# Side-chain replacements in a nanobody directed against lumazine synthase

The target was 6,7-dimethyl-8-ribityllumazine synthase from Dehalococcoides mccartyi.

Target sequence: MGKEFSGVLNGQGLKIALVVSRFNEFITSKLLSGAKDSLERHGVSADNTDVAWVPGAFEIPLVAQKLAKSGRYDAVVCLGAVIRGSTPHFEYVSSEVSKGIARVGLDAGLPVIFGVITADSIEQAIERAGTKMGNKGFDAATQAIEVANLMKNLT

Starting nanobody, numbered sequentially along the chain: QVQLQESGGGLVQPGGSLRLSCAASGFTSDYGNMNWVRQAPGEGREWVSSIRLYNGYKYYADSVKGRFTIARDNVKNTLYLLMDSLKSDDTAVYYCARRAGAARGSVDDIDSWGQGTQVTVSS

Modelled complex:
């Protein structure tokens, strides 16, 4: 029988960095609140949670990279909102941000979680930044805890 | 299953140099960090230096930065600490240790320890 690996949702002792874009702050502030709520509920102390604000989603990968390389964190959670306007640039921006965040995690060798909303409208974005159970920031922080613990089990 | 054995400690004069070694076995993954941690008499354990197994990034406590160098020989699976410009404050038992997760910070989450090797810096 092969091994089955999983990560528990116990955040005690974990150090987490949150990278939050200011653009669309009325959405991203809700993502941040949800992420903090998840971390707290799963035992990550506020003292172990650092927040870095960046101007827009495009700046997220660079700052996440610096934090991931610092050695200070078990995981990095990226929070932002990219909302479709009337042009195809939406797809290009959202694609570059998602690829950049994925590359940071692979290069640094630790969890860097994509918690960026990509939505066709403001209404759609609001739905995904709702209550803590329907909040992408909450979900991203929960994923960070699970993956960080999963990675420890693979050692 | 991780087994860690330090060597290379000893008595040295201030300003002198030593090289510590840690023979490691039982690793099945390149996740996490190898660490040097020290404990002076009557004090708690203090993190000294780490190397991230995945990519070789190195981290140092402010108290040793510029004087100590961590290195790893992947072929021999051996961790080193090259200590230069030693001071009396460096007197301690030095432990090789494995830690998952963050490379810097508290020693409370270390999951494997060696037996330690004594370094004494005295005139």
């Amino acid at each position: 029988m092969g091994k089955e690996f999983s990560g528990v949702l116990n955040g005690q002792g974990l150090k987490i960095a949150l990278v939050v874009s200011r653009f669309n702050e009325f959405i991203t502030s809700k993502l941040l609140s949800g992420a903090k709520d998840s971390l707290e509920r799963h035992g990550v102390s506020a003292d172990n949670t650092d927040v870095a604000w960046v101007p827009g989603a495009f700046e997220i990968p660079l700052v996440a990279q610096k934090l991931a390389k610092s050695g200070r964190y078990d995981a990095v959670v990226c929070l932002g909102a990219v909302i479709r306007g009337s042009t195809p640039h939406f797809e290009y921006v959202s694609s570059e941000v998602s690829k950049g965040i994925a590359r940071v995690g692979l290069d640094a060798g630790l969890p860097v979680i994509f918690g960026v909303i990509t939505a066709d409208s403001i209404e759609q974005a609001i739905e995904r930044a709702g209550t803590k159970m329907g909040n992408k920031g909450f979900d991203a922080a929960t994923q960070a805890i699970e993956v960080a613990n999963l990675m420890k089990n693979l050692t | 299953q991780v087994q860690l054995q330090e060597s290379g400690g000893g008595l040295v004069q201030p300003g002198g140099s030593l090289r510590l070694s840690c023979a490691a076995s039982g690793f099945t993954s390149d996740y996490g960090n190898m660490n040097w941690v020290r404990q002076a008499p009557g004090e708690g354990r203090e993190w000294v230096s780490s190397i991230r197994l995945y990519n070789g990034y190195k981290y140092y406590a402010d108290s040793v930065k510029g004087r100590f160098t961590i290195a790893r020989d992947n072929v021999k699976n051996t961790l080193y600490l090259l200590m230069d410009s030693l001071k009396s404050d460096d007197t301690a038992v030095y432990y090789c240790a494995r830690r998952a997760g963050a490379a810097r910070g508290s020693v409370d989450d270390i999951d494997s320890w060696g037996q330690g090797t004594q370094v004494t810096v005295s005139s």

All structures and effects on binding were computed rather than measured.

(1) With Arg52 to Asp included, the binder was predicted to fall far behind the starting design. In CDR2, Arg52 had hydrogen-bonded to the backbone of target Gly109, whereas the variant could not be placed reliably. A short acidic side chain probably could not substitute for a long hydrogen-bond donor.

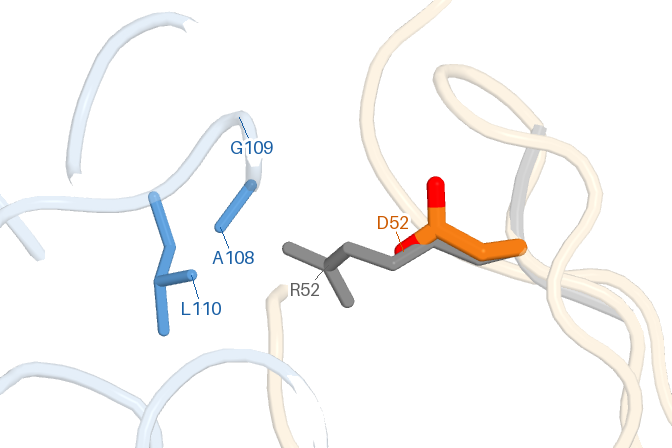
Arg52 to Asp near target Ala108, Gly109 and Leu110, with the old side chain gray, the new one orange and target residues blue. Dashes in these pictures mark polar contacts in a single prediction; some don't hold up in repeat predictions, and the text doesn't count them.

(2) When the binder underwent Asn55 to Arg, its complex was predicted to form far less readily. This CDR2 asparagine had only grazed target Asp107 and Ala108. Despite the nearby acid, arginine yielded no dependable binding geometry, perhaps because it was too long for the space.

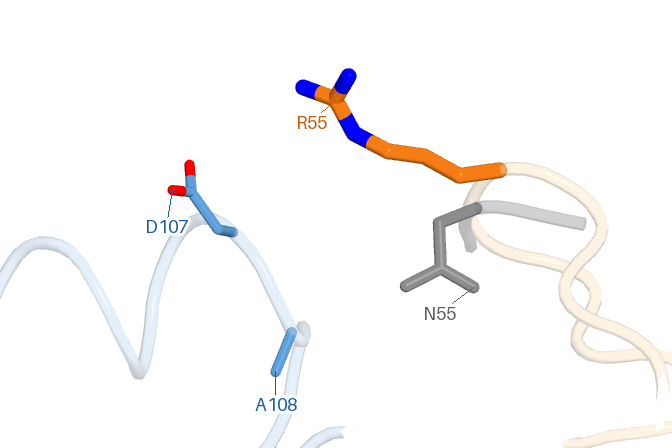
Asn55 to Arg beside target Asp107 and Ala108.

(3) The next replacement was Tyr54 to Ser in CDR2, and predicted binding was about unchanged. Tyrosine had hydrogen-bonded to the backbone of target Leu106 and rested against Ala108 and Gly109, while serine merely brushed Gly109. New contacts may have compensated, including a hydrogen bond from binder Thr28 to the backbone of target Thr155. Serine was not retained.

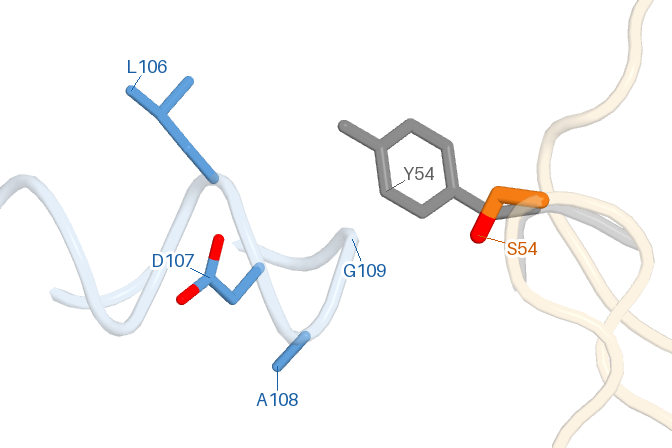
Tyr54 to Ser alongside target Leu106 through Gly109.

(4) Tyr54 to Asn likely left complex formation unaffected, according to the prediction. Asparagine gave up the ring's contacts but hydrogen-bonded to the backbone of target Gly109, and binder Asn55 gained a bond to that of target Ala108. The ring thus appeared dispensable, although the starting sequence remained the best design so far.

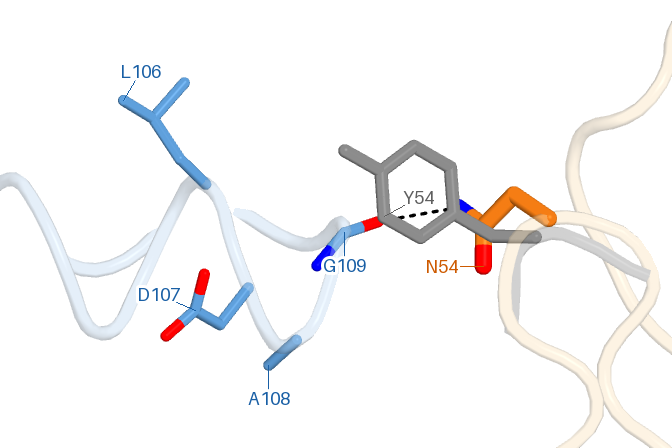
Tyr54 to Asn alongside target Leu106 through Gly109.

(5) Once the binder acquired Tyr31 to Asp, the complex was expected to be less stable. The CDR1 tyrosine had lain against target Met151 and Lys152, and the variant had no convincing placement. Aspartate presumably lacked the nonpolar surface to cover these long side chains, whatever its attraction to lysine.

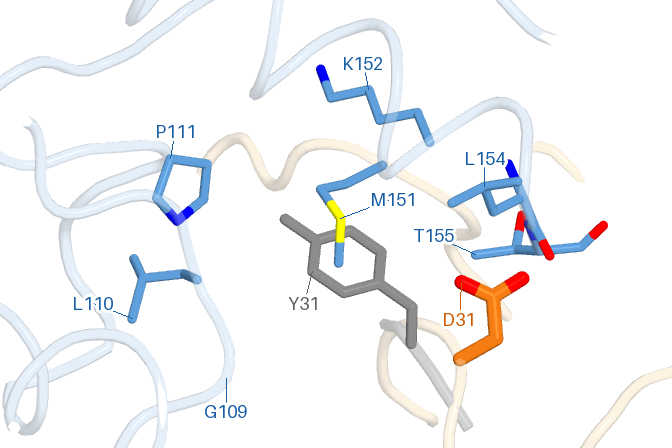
Tyr31 to Asp near target Leu110, Met151 and Lys152.

(6) Following Tyr57 to Arg and Ala102 to Gly, the binder was predicted to bind far more weakly. Tyr57 in CDR2 had leaned on target Lys69, while Ala102 in CDR3 had touched target Tyr73 and bonded through its backbone to Asp74. No reliable complex emerged. Repulsion from the lysine or a looser loop could have been responsible, but neither replacement was tested alone.

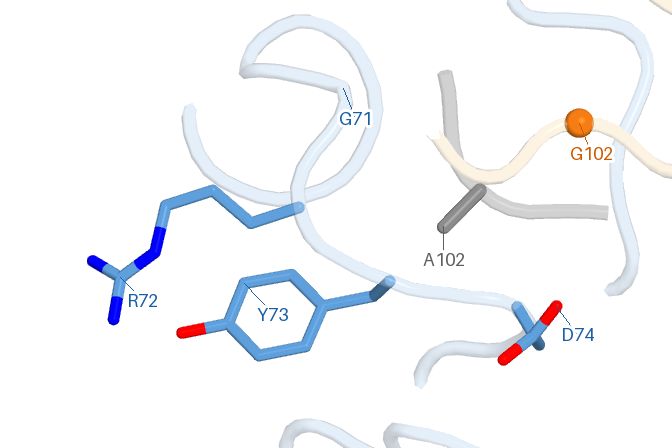
Ala102 to Gly near target Tyr73 and Asp74.

(7) With Arg52 to Pro and Gly101 to Asp included, the binder was expected to underperform the best design so far by a wide margin. Proline could not supply arginine's hydrogen bond, and aspartate put a charge where CDR3 had skimmed target Asp74 and Lys152. Either might explain why the variant found no clear position on the target.

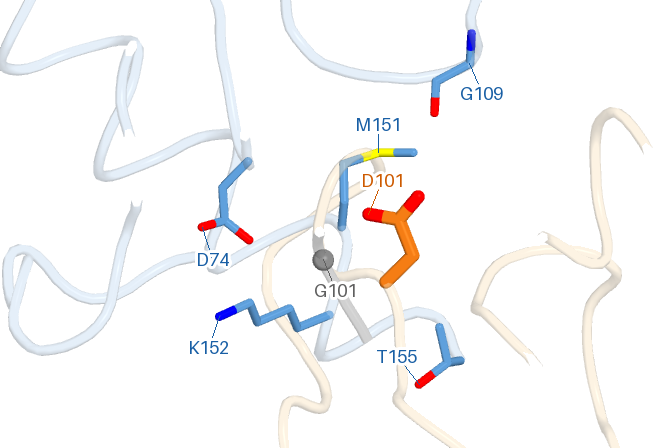
Gly101 to Asp near target Asp74 and Lys152.

(8) When Gly101 to Gln was introduced alone, the modelled complex formed far less readily. Glycine's faint contacts with target Asp74 and Lys152 did not explain so large a loss, and glutamine's placement was uncertain. A polar amide may have been poorly suited to this site.

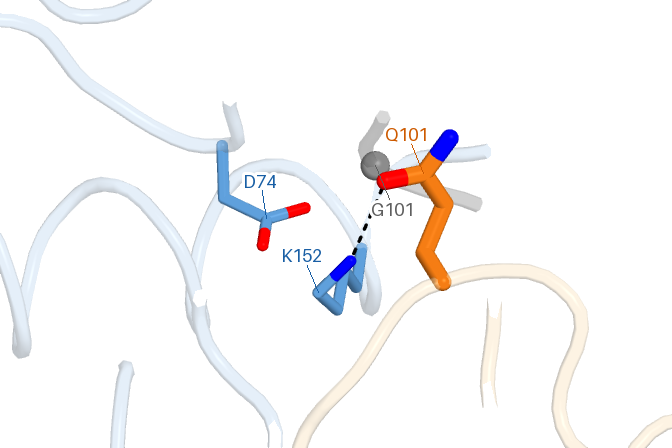
Gly101 to Gln beside target Asp74 and Lys152.

(9) Ala103 to Glu was made in CDR3, and the predicted outcome was a steep decline. Alanine had sat against target Gly71, with a hydrogen bond joining their backbones. So close an approach probably could not accommodate a larger, charged side chain, and the variant lacked a trustworthy binding mode.

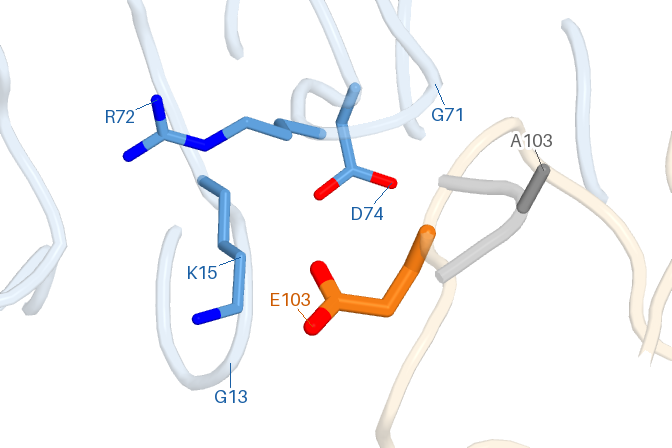
Ala103 to Glu near target Lys15, Gly71 and Asp74.

(10) Tyr31 to Met with Arg52 to Gln was computed to strongly disfavor complex formation. In principle, methionine could have preserved packing against target Met151, and glutamine a hydrogen bond to target Gly109, yet no credible arrangement resulted. Shape, reach or charge may have mattered, though the two effects could not be separated.

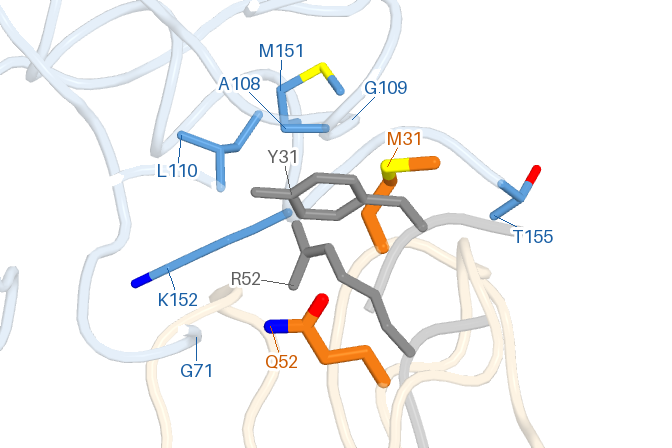
Tyr31 to Met and Arg52 to Gln near target Gly109, Met151 and Lys152.

(11) Once the binder acquired Ala100 to Gly and Val107 to Pro, the predicted complex was far less stable. Ala100 had rested on target Lys152, whereas binder Val107 had made no lasting contact. The variant's position was unresolved, possibly because either replacement changed the conformations open to CDR3.

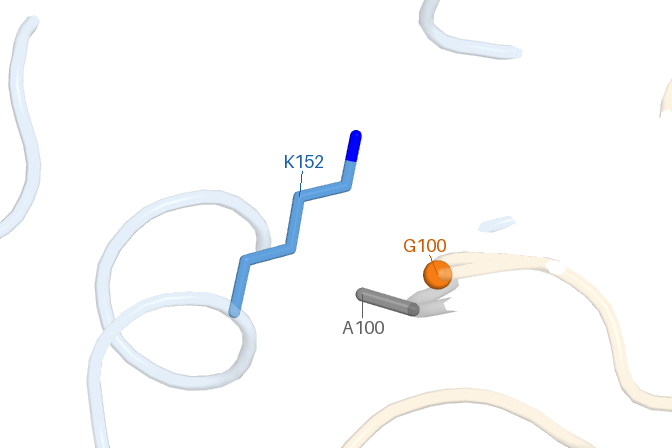
Ala100 to Gly beside target Lys152.

(12) Following Tyr31 to Phe and Tyr59 to Arg, modelled binding was far weaker. Tyr59 in CDR2 had hydrogen-bonded to the backbone of target Lys69 and covered Ser70 and Gly71. Because phenylalanine preserved the ring at binder position 31, arginine seemed the likelier cause, but neither a reliable structure nor a single replacement confirmed this.

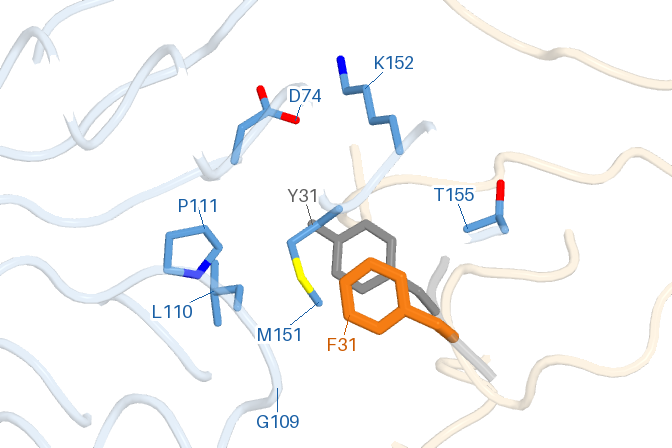
Tyr31 to Phe near target Leu110, Met151 and Lys152.

(13) With Arg104 to Val included, the binder was predicted to outbind the best design so far, still the starting sequence. Valine kept this CDR3 position's packing and main-chain hydrogen bond with target Gly71. Around it, binder Ala102 moved from target Tyr73 to Leu110, binder Ala103 took over Tyr73, and binder Asn55 bonded to the backbone of target Ala108. Binder Tyr31 lost its packing against target Lys152, and binder Arg52 its bond to target Gly109. A compact, uncharged residue near target Arg72 may have let the loop settle better. Val104 was carried forward.

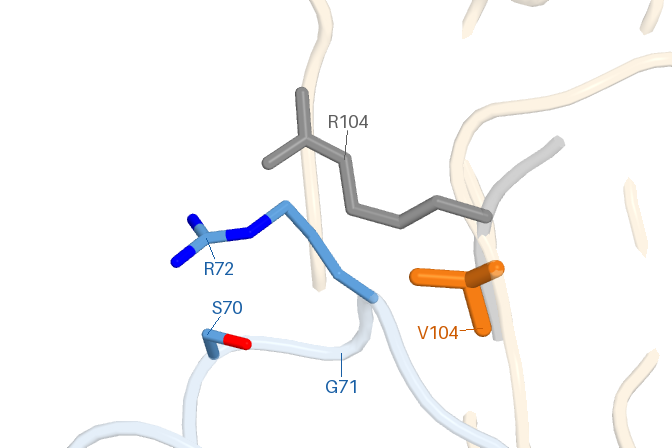
Arg104 to Val beside target Ser70, Gly71 and Arg72.

(14) When this design underwent Gly101 to Leu and Ser106 to Arg, its complex was predicted to form more readily. Where glycine had hardly reached the target, leucine nestled against Leu14, Asp74, Ala148 and Lys152, suggesting that glutamine's earlier difficulty lay in polarity more than size. Binder Arg106 lay against target Lys15 despite their like charges, where serine had made only glancing contact, and binder Asp109 gained a salt bridge to that lysine. Neither replacement could be credited alone, and both were kept.

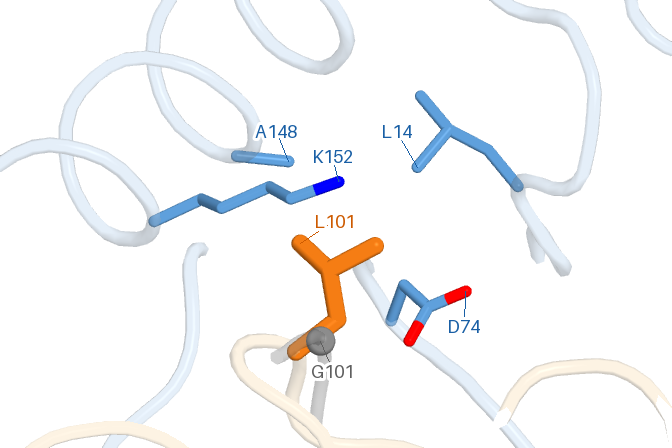
Gly101 to Leu among target Leu14, Asp74, Ala148 and Lys152.

(15) Tyr57 to Arg and Asp109 to Glu were then made together, and the computed outcome was a large decline from the best design so far. Packing against target Lys69 and the CDR3 salt bridge to target Lys15 both disappeared, with neither new residue holding a contact. The binder shifted, and its Leu101 left target Ala148. Arg57 had now featured in two poor variants, though never in isolation.

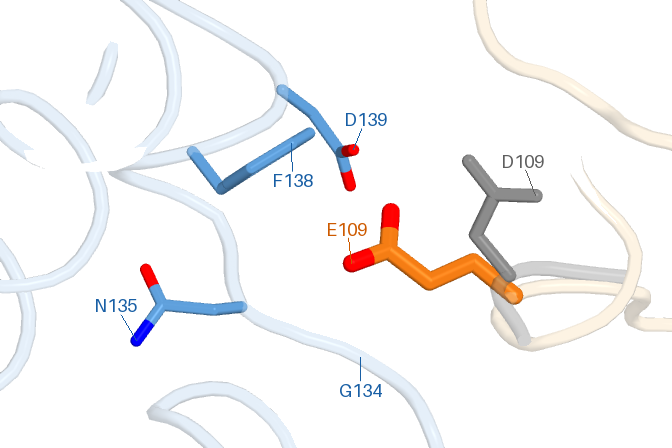
Asp109 to Glu, with the earlier binder overlaid on the new pose, near target Gly134, Asn135, Phe138 and Asp139.

(16) Ser29 to Gly with Arg99 to Glu was predicted to disfavor complex formation severely. Ser29 in CDR1 had only brushed target Leu154 and Thr155, whereas Arg99 in CDR3 had formed a salt bridge with target Asp74, albeit close to Lys15. Reversing that charge plausibly introduced repulsion from the aspartate, but the variant could not be positioned with confidence, and glycine may have contributed. Both replacements were discarded.

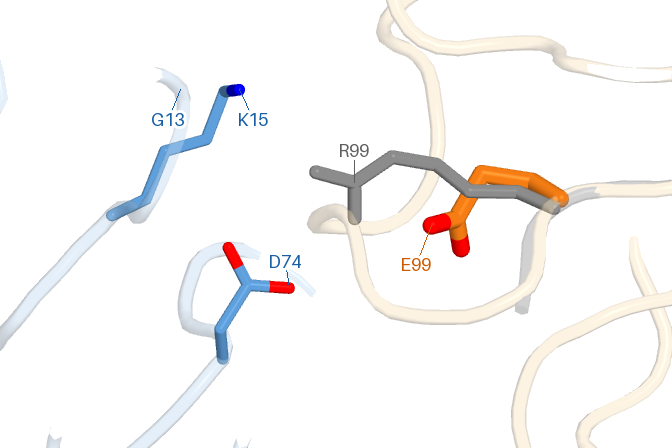
Arg99 to Glu near target Gly13, Lys15 and Asp74.

The best design overall was variant 14, combining Gly101 to Leu, Arg104 to Val and Ser106 to Arg. It was predicted to bind far better than the starting nanobody, and its interface was modelled with moderate confidence.

Final sequence: QVQLQESGGGLVQPGGSLRLSCAASGFTSDYGNMNWVRQAPGEGREWVSSIRLYNGYKYYADSVKGRFTIARDNVKNTLYLLMDSLKSDDTAVYYCARRALAAVGRVDDIDSWGQGTQVTVSS

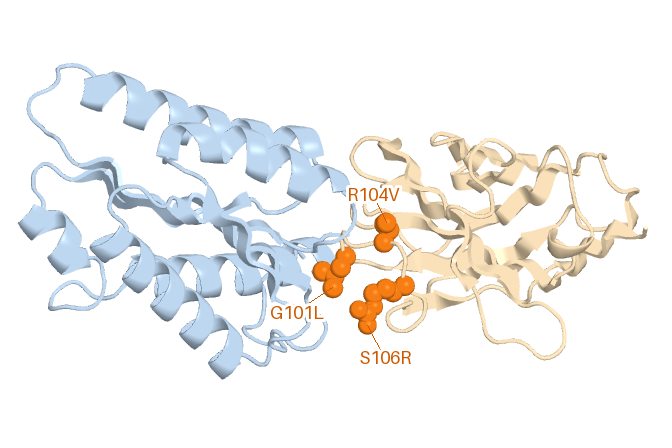
The final complex, with the target pale blue, the binder pale orange and the replaced side chains as orange spheres.

Taken together, the predictions favored a nonpolar CDR3 tip: small alanines at 100, 102 and 103, leucine at 101 against target Leu14 and Ala148, and valine at 104, with the loop's backbone bonding to target Gly71 and Asp74. On its flanks, binder Arg99 paired with target Asp74 and binder Asp109 with target Lys15, beside which binder Arg106 was accommodated. Elsewhere in the binder, the favored design kept tyrosines at 31, 57 and 59 for packing, and Arg52 and Asn55 for hydrogen bonds to the target backbone, while position 54 tolerated smaller polar residues. The clearest choices to avoid were aspartate at 31 or 52, arginine at 55, glutamine at 101 and glutamate at 103. Arginine at 57 or 59, glutamate at 99 or 109, and added glycine or proline also appeared unfavorable, but only on the evidence of paired replacements.